The starting design was a 125-residue nanobody modelled against a protein from the Sulfolobus islandicus plasmid pARN4, possibly a single domain of it. All structures and binding changes here were predicted by computer, not measured in the lab.

Target sequence: MEKIEEEILLFLKGGIVKERYVIAHFVNKGIPKERIKEALEDLYFYGFILKRSIKRNVNVYLLTEKGKMEAKFLEESRRKARAKRIG

Starting nanobody: QVQLVESGGGVVQTGDSLMLSCTVSGHISSILALGWFRQTPRKQREFVAAINFDIDRTIYGNSVKGRFTVSRDNAKNMVYLRMNSLKPEDTAVYFCAVDDRRRASRLRRFEFDYWGQGTQVTVSS

A model of the two together, with the target as the first chain:
Amino acid sequence: MEKIEEEILLFLKGGIVKERYVIAHFVNKGIPKERIKEALEDLYFYGFILKRSIKRNVNVYLLTEKGKMEAKFLEESRRKARAKRIG
Amino acid sequence: QVQLVESGGGVVQTGDSLMLSCTVSGHISSILALGWFRQTPRKQREFVAAINFDIDRTIYGNSVKGRFTVSRDNAKNMVYLRMNSLKPEDTAVYFCAVDDRRRASRLRRFEFDYWGQGTQVTVSS
Repeated sequence: MEKIEEEILLFLKGGIVKERYVIAHFVNKGIPKERIKEALEDLYFYGFILKRSIKRNVNVYLLTEKGKMEAKFLEESRRKARAKRIG
Repeated sequence: QVQLVESGGGVVQTGDSLMLSCTVSGHISSILALGWFRQTPRKQREFVAAINFDIDRTIYGNSVKGRFTVSRDNAKNMVYLRMNSLKPEDTAVYFCAVDDRRRASRLRRFEFDYWGQGTQVTVSS
């Protein structure tokens, strides 16, 4: 899994987020908009996220159960890696 | 291993429709996704469309959205690319390729493991 895809999963762990806010968040971190859009399409294609229209021209993203499990796995793996570096 | 054979290519006119087939054999149960790609002499290989074998989700390249449809016939072990409203810009060699869950990392965009030989599609003005 690419780094941007992992970061999107962790970002969505907090709940449902409007597409505009997902894009703005990662653009502010220096990620090109097209890379963010490609990562979102891939996460959708492989079943990690859903895209829902809540009204005309307003879409949101949320984690699937597969996406929640992967986000939990990523958090645990990062916590263990940090603990090894400190201990 | 997985073996892939494309068929259905040919010469057609602008505005025509054409359906490509990808016949899949070998270790089919390991397939996570099947994709269609195309190659022209002047450009890098372009992603066209893909279908996920576990959840039946599809994605399309921007240049073909609304015109092309990918579908699957599990009984025949075939995947189809229906191409409508063809344009001269669609002229290319079309390949099918498979993402094998046993060989791939968790997620790699368009790094597919097995490839067919390709079939030529030529769209005349």

The nanobody, numbered sequentially here like the target, sat over an aromatic patch on a target helix. Ala33 in CDR1 and Ala50, Asn52 and Ile59 in CDR2 surrounded target Phe45, while Leu32 and CDR3's Asp99 and Leu107 met target Tyr46. Asn52 and Arg57 hydrogen-bonded to the target backbone. Framework Lys65 and CDR3's Arg106 and Arg109 formed salt bridges with target Glu41, Glu70 and Asp42, respectively.

The first step combined Ile55Met and Phe110Asn. Ile55 in CDR2 had grazed target Phe45, Tyr46 and Gly47, and Phe110 in CDR3 had grazed target Asp42. Against the starting design, the pair kept predicted affinity at baseline and was not retained. Met55 rested on target Gly47 and Asn110 found no lasting partner, so neither original contact seems to have mattered much.

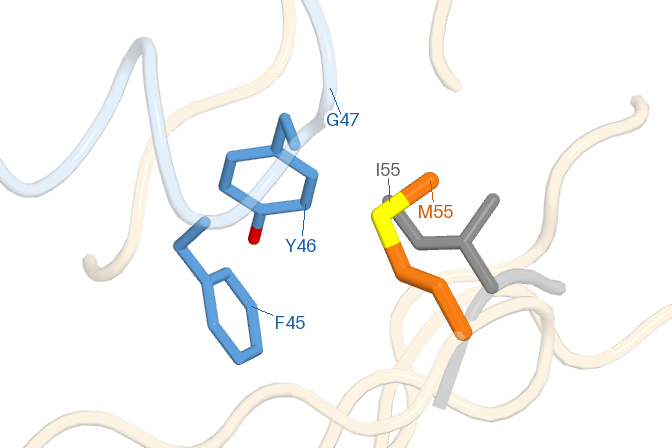
Ile55Met is shown with the old side chain gray, the new one orange, and target Phe45, Tyr46 and Gly47 blue. Each close-up shows one of several predicted models, with close polar atoms joined by dashes; the discussion ignores those that don't recur across predictions.

Next came Ile51Leu, Thr58Arg and Ile59Tyr in CDR2. Ile59 had lain against target Phe45, which the other two only brushed. The variant's predicted affinity fell sharply, and it was dropped. No reliable pose emerged. Tyrosine may have crowded the pocket around target Phe45, but the three mutations cannot be separated.

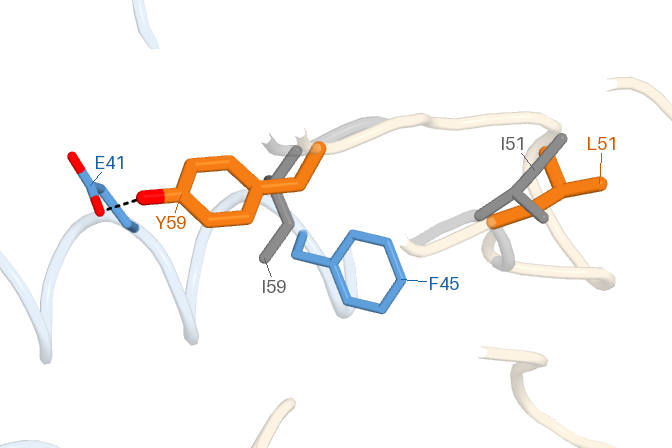
Ile59Tyr and Ile51Leu are shown with target Glu41 and Phe45.

Arg101Pro changed a CDR3 residue with no stable target contact. The computed call was unfavorable, so arginine stayed. Proline made no contact either, but Asp99 lost its hydrogen bond to target Tyr46 and Arg109 left target Glu38. Proline restricts the backbone and may have bent the loop.

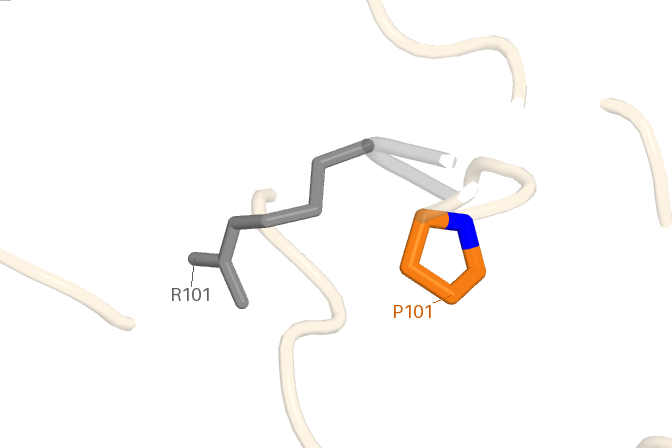
Arg101Pro is shown with the old binder overlaid on the new pose and no target residue nearby.

Thr58Ser and Asp99Ile replaced a glancing contact with target Phe45 and the hydrogen bond to target Tyr46. Together they left predicted affinity level with the best design so far, and neither was kept. Ser58 still brushed target Phe45, and Ile99 just reached target Tyr46. The hydrogen bond was apparently dispensable here, perhaps because burying aspartate's charge has its own cost.

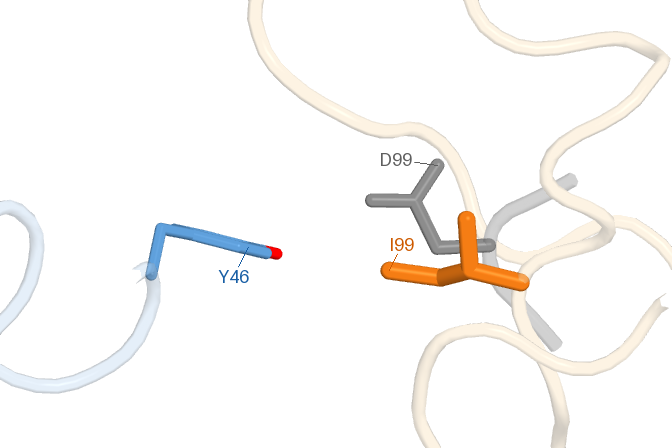
Asp99Ile is shown beside target Tyr46.

Phe112Leu shrank a CDR3 side chain that had skimmed target Tyr46. This variant's predicted affinity increased, making it the best design so far. Leu112 had no persistent target contact, but the pose shifted. Leu107 moved onto target Phe45, Arg108 met target Glu38 and paired with Glu41, and Arg109 let go of target Glu38 and Asp42. The benefit was probably indirect, through the way CDR3 settled.

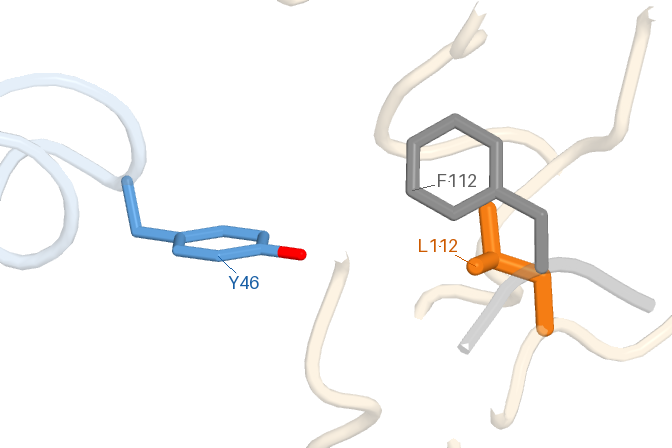
Phe112Leu is shown with target Tyr46.

On that background came Asp99Gln and Leu107Tyr. Asp99 had been hydrogen-bonded to target Tyr46, with Leu107 against target Phe45. The predicted effect on binding was favorable, and both were carried forward. Gln99 kept the hydrogen bond and also leaned on that tyrosine, while Tyr107 spanned target Met1, Tyr46 and Phe48. The pose shifted again, with Arg109 taking over Arg108's salt bridges to target Glu41 and Asp42. A neutral amide and a broad ring plausibly suit this aromatic surface, though neither was tested alone.

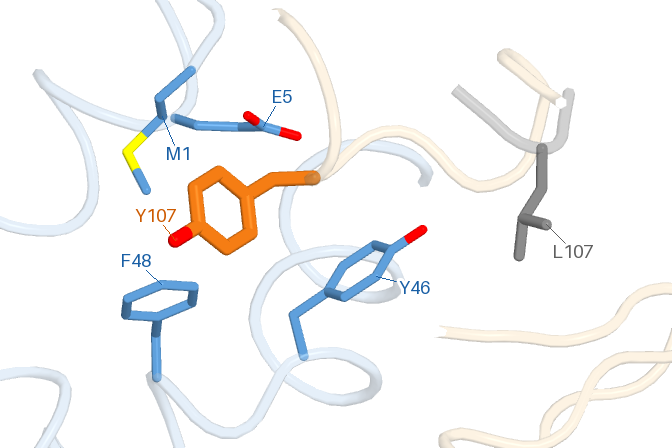
Leu107Tyr is shown with target Met1, Glu5, Tyr46 and Phe48, the old binder overlaid on the new pose.

Arg57Phe and Ile59Leu followed. Arg57 had lain along target Tyr44 and hydrogen-bonded to its backbone and that of target Ile49, while Ile59 flanked target Phe45. Relative to the best design so far, the pair greatly lowered predicted affinity and was discarded. The variant could not be placed with confidence. A phenylalanine side chain cannot donate those hydrogen bonds, which is a likely cause, although leucine's different branching may have contributed.

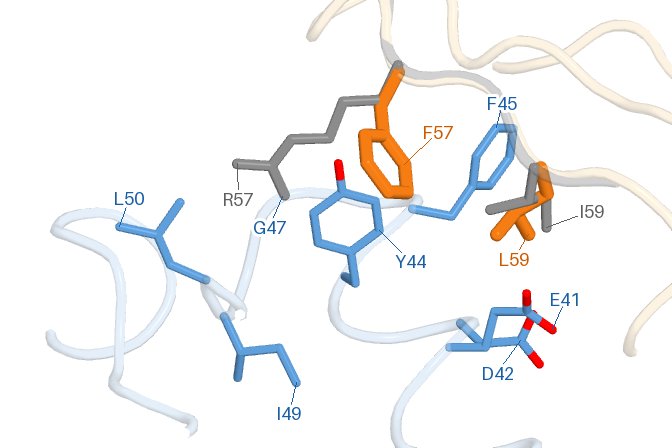
Arg57Phe and Ile59Leu are overlaid on the earlier pose, near target Tyr44, Phe45 and Ile49.

Leu112Tyr put a ring back at a position now clear of the target. The variant's predicted affinity was maintained, and leucine stayed. Tyr112 also made no lasting contact, though Arg57 gained one with target Phe45. The contacts do not explain why tyrosine matched leucine when phenylalanine had trailed it in an earlier background.

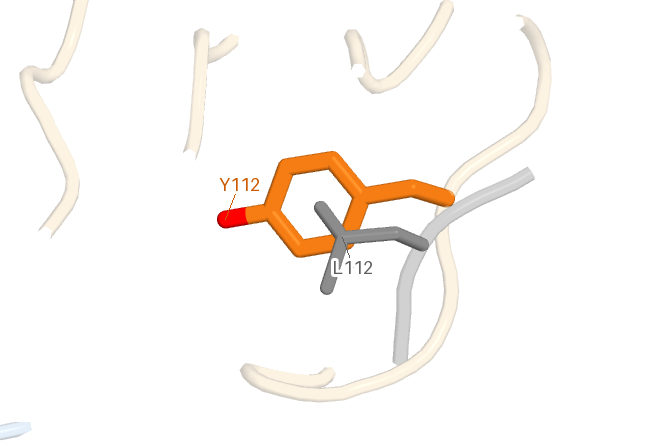
Leu112Tyr is shown with no target residue in range.

The next step joined Phe53Trp, Arg108Ser and Phe110Tyr. Phe53 had no regular partner, Arg108 touched target Glu2 and bonded through its own backbone to target Tyr46, and Phe110 rested on target Glu38. The computed call was favorable, and all three were kept. Trp53 stayed off the target, Ser108 preserved the backbone bond, and Tyr110 added a hydrogen bond to target Glu38. Arg106 now held target Glu2 through packing, a salt bridge and a backbone hydrogen bond. The new tyrosine hydroxyl may have helped, as may room freed for Arg106, but this step cannot divide the credit.

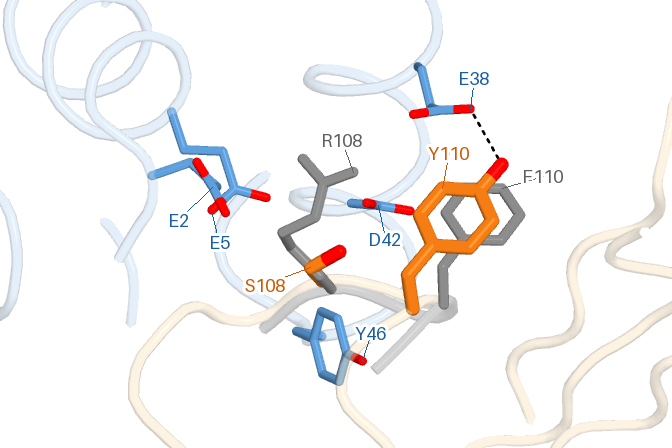
Arg108Ser and Phe110Tyr are shown with target Glu2, Glu5, Glu38, Asp42 and Tyr46.

Leu34Val trimmed a CDR1 residue that did not engage the target. It held predicted affinity at the level of the best design so far and was not adopted. Val34 likewise stayed out of the interface, which probably explains the tolerance, although Arg106 lost some packing against target Glu2.

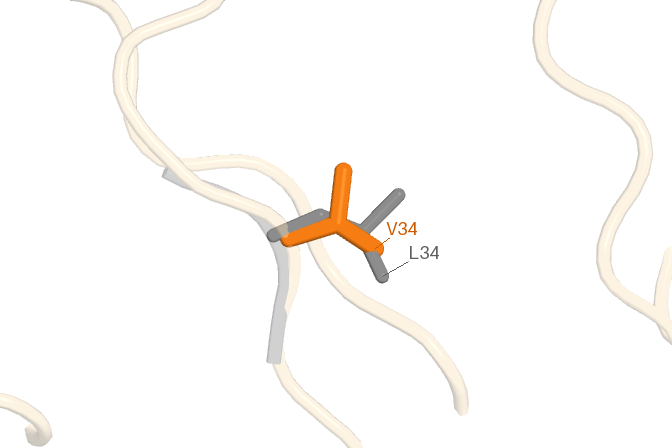
Leu34Val is shown with no target residue close enough to draw.

Ala50Arg, Thr58Phe and Ser105Met came together. Ala50 had sat against target Phe45, Thr58 had grazed it, and Ser105 had shared a backbone hydrogen bond with target Met1. The variant's predicted affinity decreased, and it was set aside. Arg50 still touched target Phe45 and bonded to Tyr46, Phe58 skimmed target Tyr44 and Phe45, and Met105 kept the backbone bond. However, Arg106 lost its backbone bond to target Glu2, and Tyr110 its packing on target Glu38. The added bulk may have displaced CDR3.

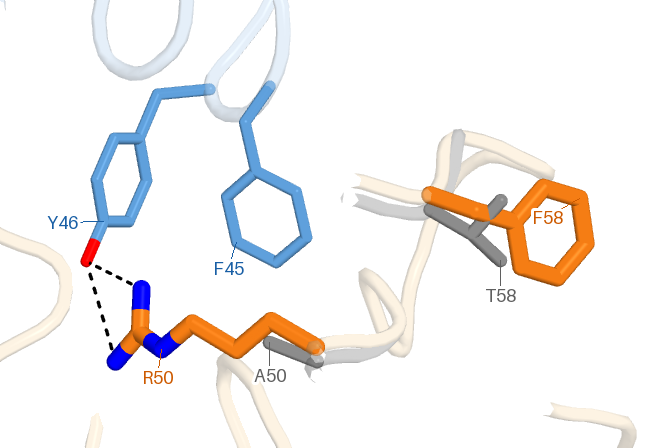
Ala50Arg and Thr58Phe are shown with target Phe45 and Tyr46.

Leu34Val and Arg101Pro were then combined, at two positions without stable target contacts. The predicted effect was neutral, and the design stayed as it was. Neither new residue engaged the target, though Arg106 lost its salt bridge to target Glu2. Since proline had hurt earlier, its cost seems to depend on context, either the remodelled CDR3 or the accompanying valine.

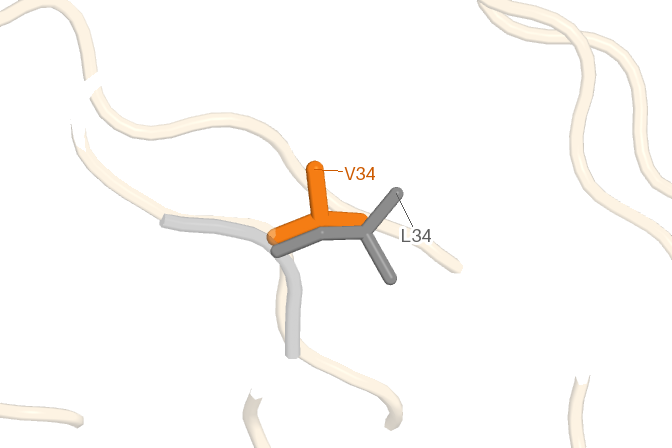
Leu34Val is shown without any nearby target residue.

Another step made Arg57His, Tyr107Phe and Arg109Trp. Arg57 had touched target Tyr44 and Phe45 and bonded to the backbone at Tyr44 and Ile49. Tyr107 had covered target Met1, Tyr46 and Phe48, and Arg109 had engaged target Glu38, Glu41 and Asp42. Against the best design so far, the trio lowered predicted affinity steeply and was rejected. Phe107 kept the same neighbors, but His57 missed target Ile49, Trp109 made only a hydrogen bond to target Asp42, and Arg106 released target Glu2. Losing two long, positive side chains beside an acidic surface is the likeliest explanation.

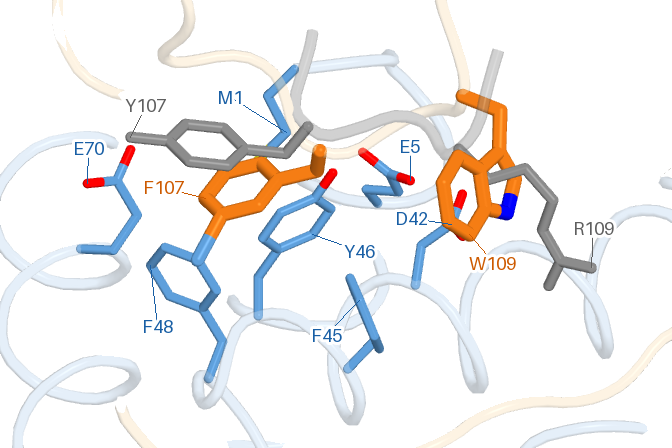
Tyr107Phe and Arg109Trp are shown with target residues including Met1, Asp42, Tyr46 and Phe48.

Ala33Val enlarged a CDR1 residue lying directly against target Phe45. The variant's predicted affinity dropped sharply, so alanine stayed. There was no trustworthy pose to inspect, but this was a lone mutation, and the pocket probably had no room for two more methyl groups.

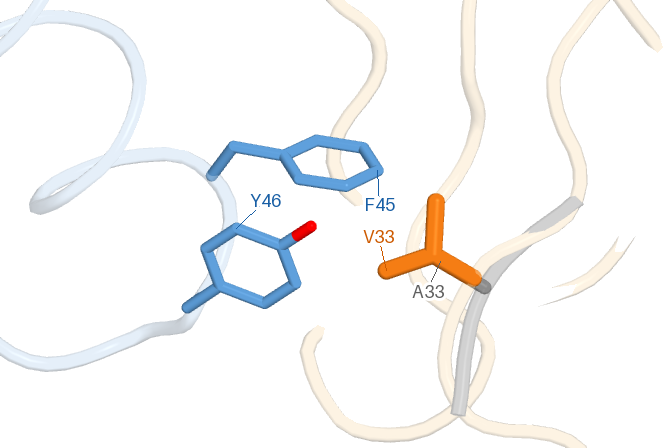
Ala33Val is overlaid on the earlier pose, beside target Phe45 and Tyr46.

Arg109Lys altered the residue that lay on target Glu38 and paired with target Glu41 and Asp42. The computed call was unfavorable, and arginine was retained. Lysine kept both salt bridges but lost the packing. Lys65 also parted from target Glu41, and Ser105 and Arg106 lost their backbone bonds to target Met1 and Glu2. Charge alone seems insufficient here, and arginine's broad, flat tip may help position the loop.

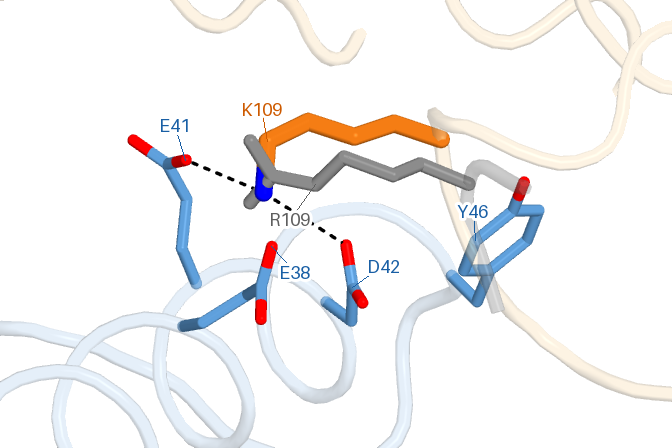
Arg109Lys is shown with target Glu38, Glu41, Asp42 and Tyr46.

Asn52Trp, Arg57Val and Ile59Arg changed three residues around target Phe45, the first two of which also hydrogen-bonded to the target backbone. They pushed predicted affinity far below the best design so far and were dropped. With no dependable pose, the cause is uncertain, but lost hydrogen bonds, added bulk and a charge beside the ring could each have contributed.

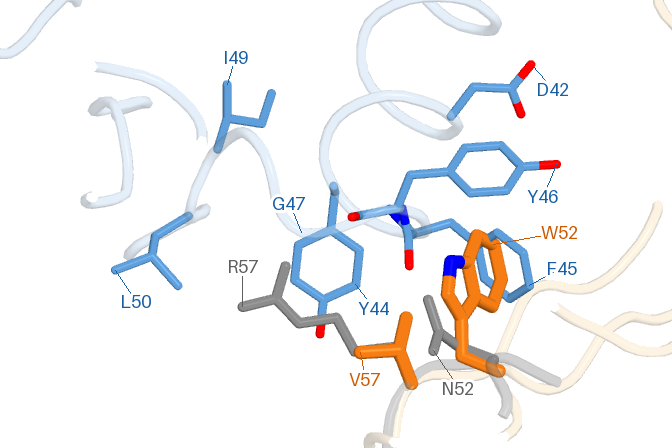
Asn52Trp and Arg57Val are overlaid on the earlier pose, near target Tyr44, Phe45, Tyr46 and Ile49.

Ser108Arg restored the original residue where serine had bonded through its backbone to target Tyr46. Predicted affinity was maintained, and serine stayed. Arg108 kept that bond and formed a salt bridge with target Glu2, while Arg106 lost part of its hold there and Arg109 left target Glu38. This looks like an even trade, and it suggests that Arg108Ser was not the main source of the earlier gain.

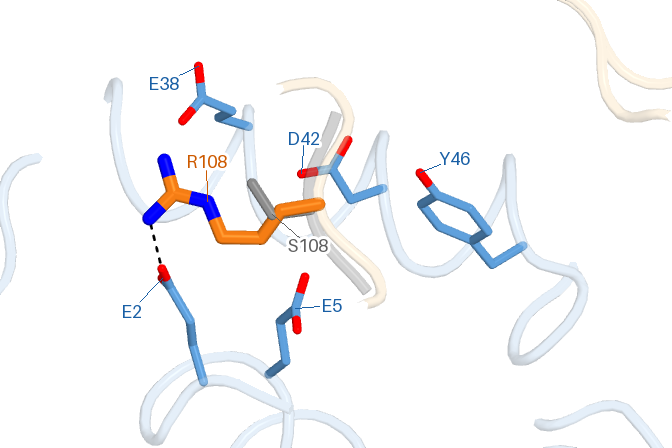
Ser108Arg is shown with target Glu2, Glu5, Glu38, Asp42 and Tyr46.

Ile59Val, Ser105Ala and Arg106Ala shortened residues that had contacted target Phe45, Met1 and Glu2, respectively. The predicted effect was unfavorable, and none was kept. Val59 touched target Phe45 and Glu41, Ala105 retained its backbone bond, and Arg109 swapped packing on target Glu38 for a bond to its backbone. Ala106 only brushed target Met1, Glu2 and Glu5, making the lost arginine the leading suspect, though it was not isolated.

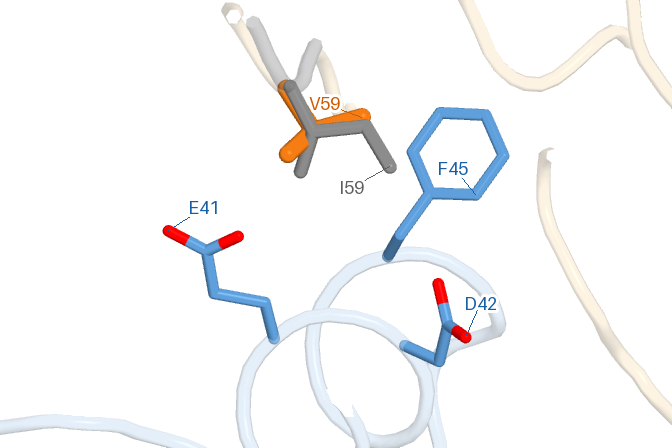
Ile59Val is shown with target Glu41, Asp42 and Phe45.

The best design overall carried Phe53Trp, Asp99Gln, Leu107Tyr, Arg108Ser, Phe110Tyr and Phe112Leu. It was predicted to bind far better than the start, with moderate confidence in the modelled interface.

Final nanobody: QVQLVESGGGVVQTGDSLMLSCTVSGHISSILALGWFRQTPRKQREFVAAINWDIDRTIYGNSVKGRFTVSRDNAKNMVYLRMNSLKPEDTAVYFCAVQDRRRASRYSRYELDYWGQGTQVTVSS

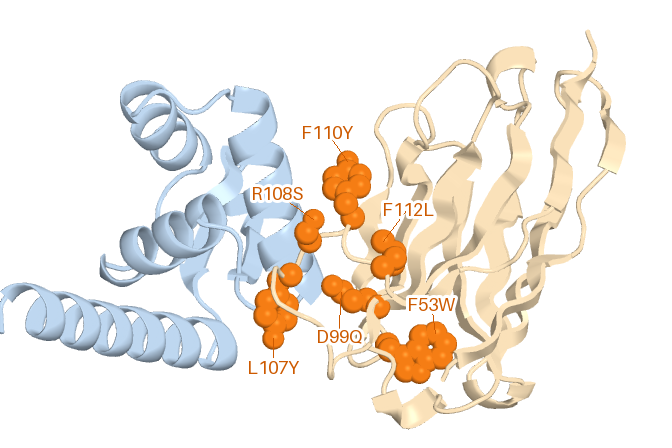
The final complex is shown with the target pale blue, the binder pale orange and the mutated side chains as orange spheres.

For this target, the predictions favor a snug pocket around its Phe45, with small side chains at binder positions 33 and 50, an aliphatic one at 59, and Asn52 and Arg57 bonding to the target backbone. They favor covering target Tyr46 with Leu32, a neutral amide at 99 and an aromatic ring at 107. Along the acidic rim, they favor Arg109 against target Glu41 and Asp42, Tyr110 at target Glu38, and Arg106 at target Glu2, with the loop's backbone paired to the start of the target chain.

Many of those preferences rest on combined mutations. The clearest predicted warnings are against enlarging Ala33 and against replacing Arg109, even with lysine. Every variant that lost Arg57 also fared far worse, and CDR3 positions outside the interface, such as 101 and 112, need care because changing them can move the residues that do touch the target.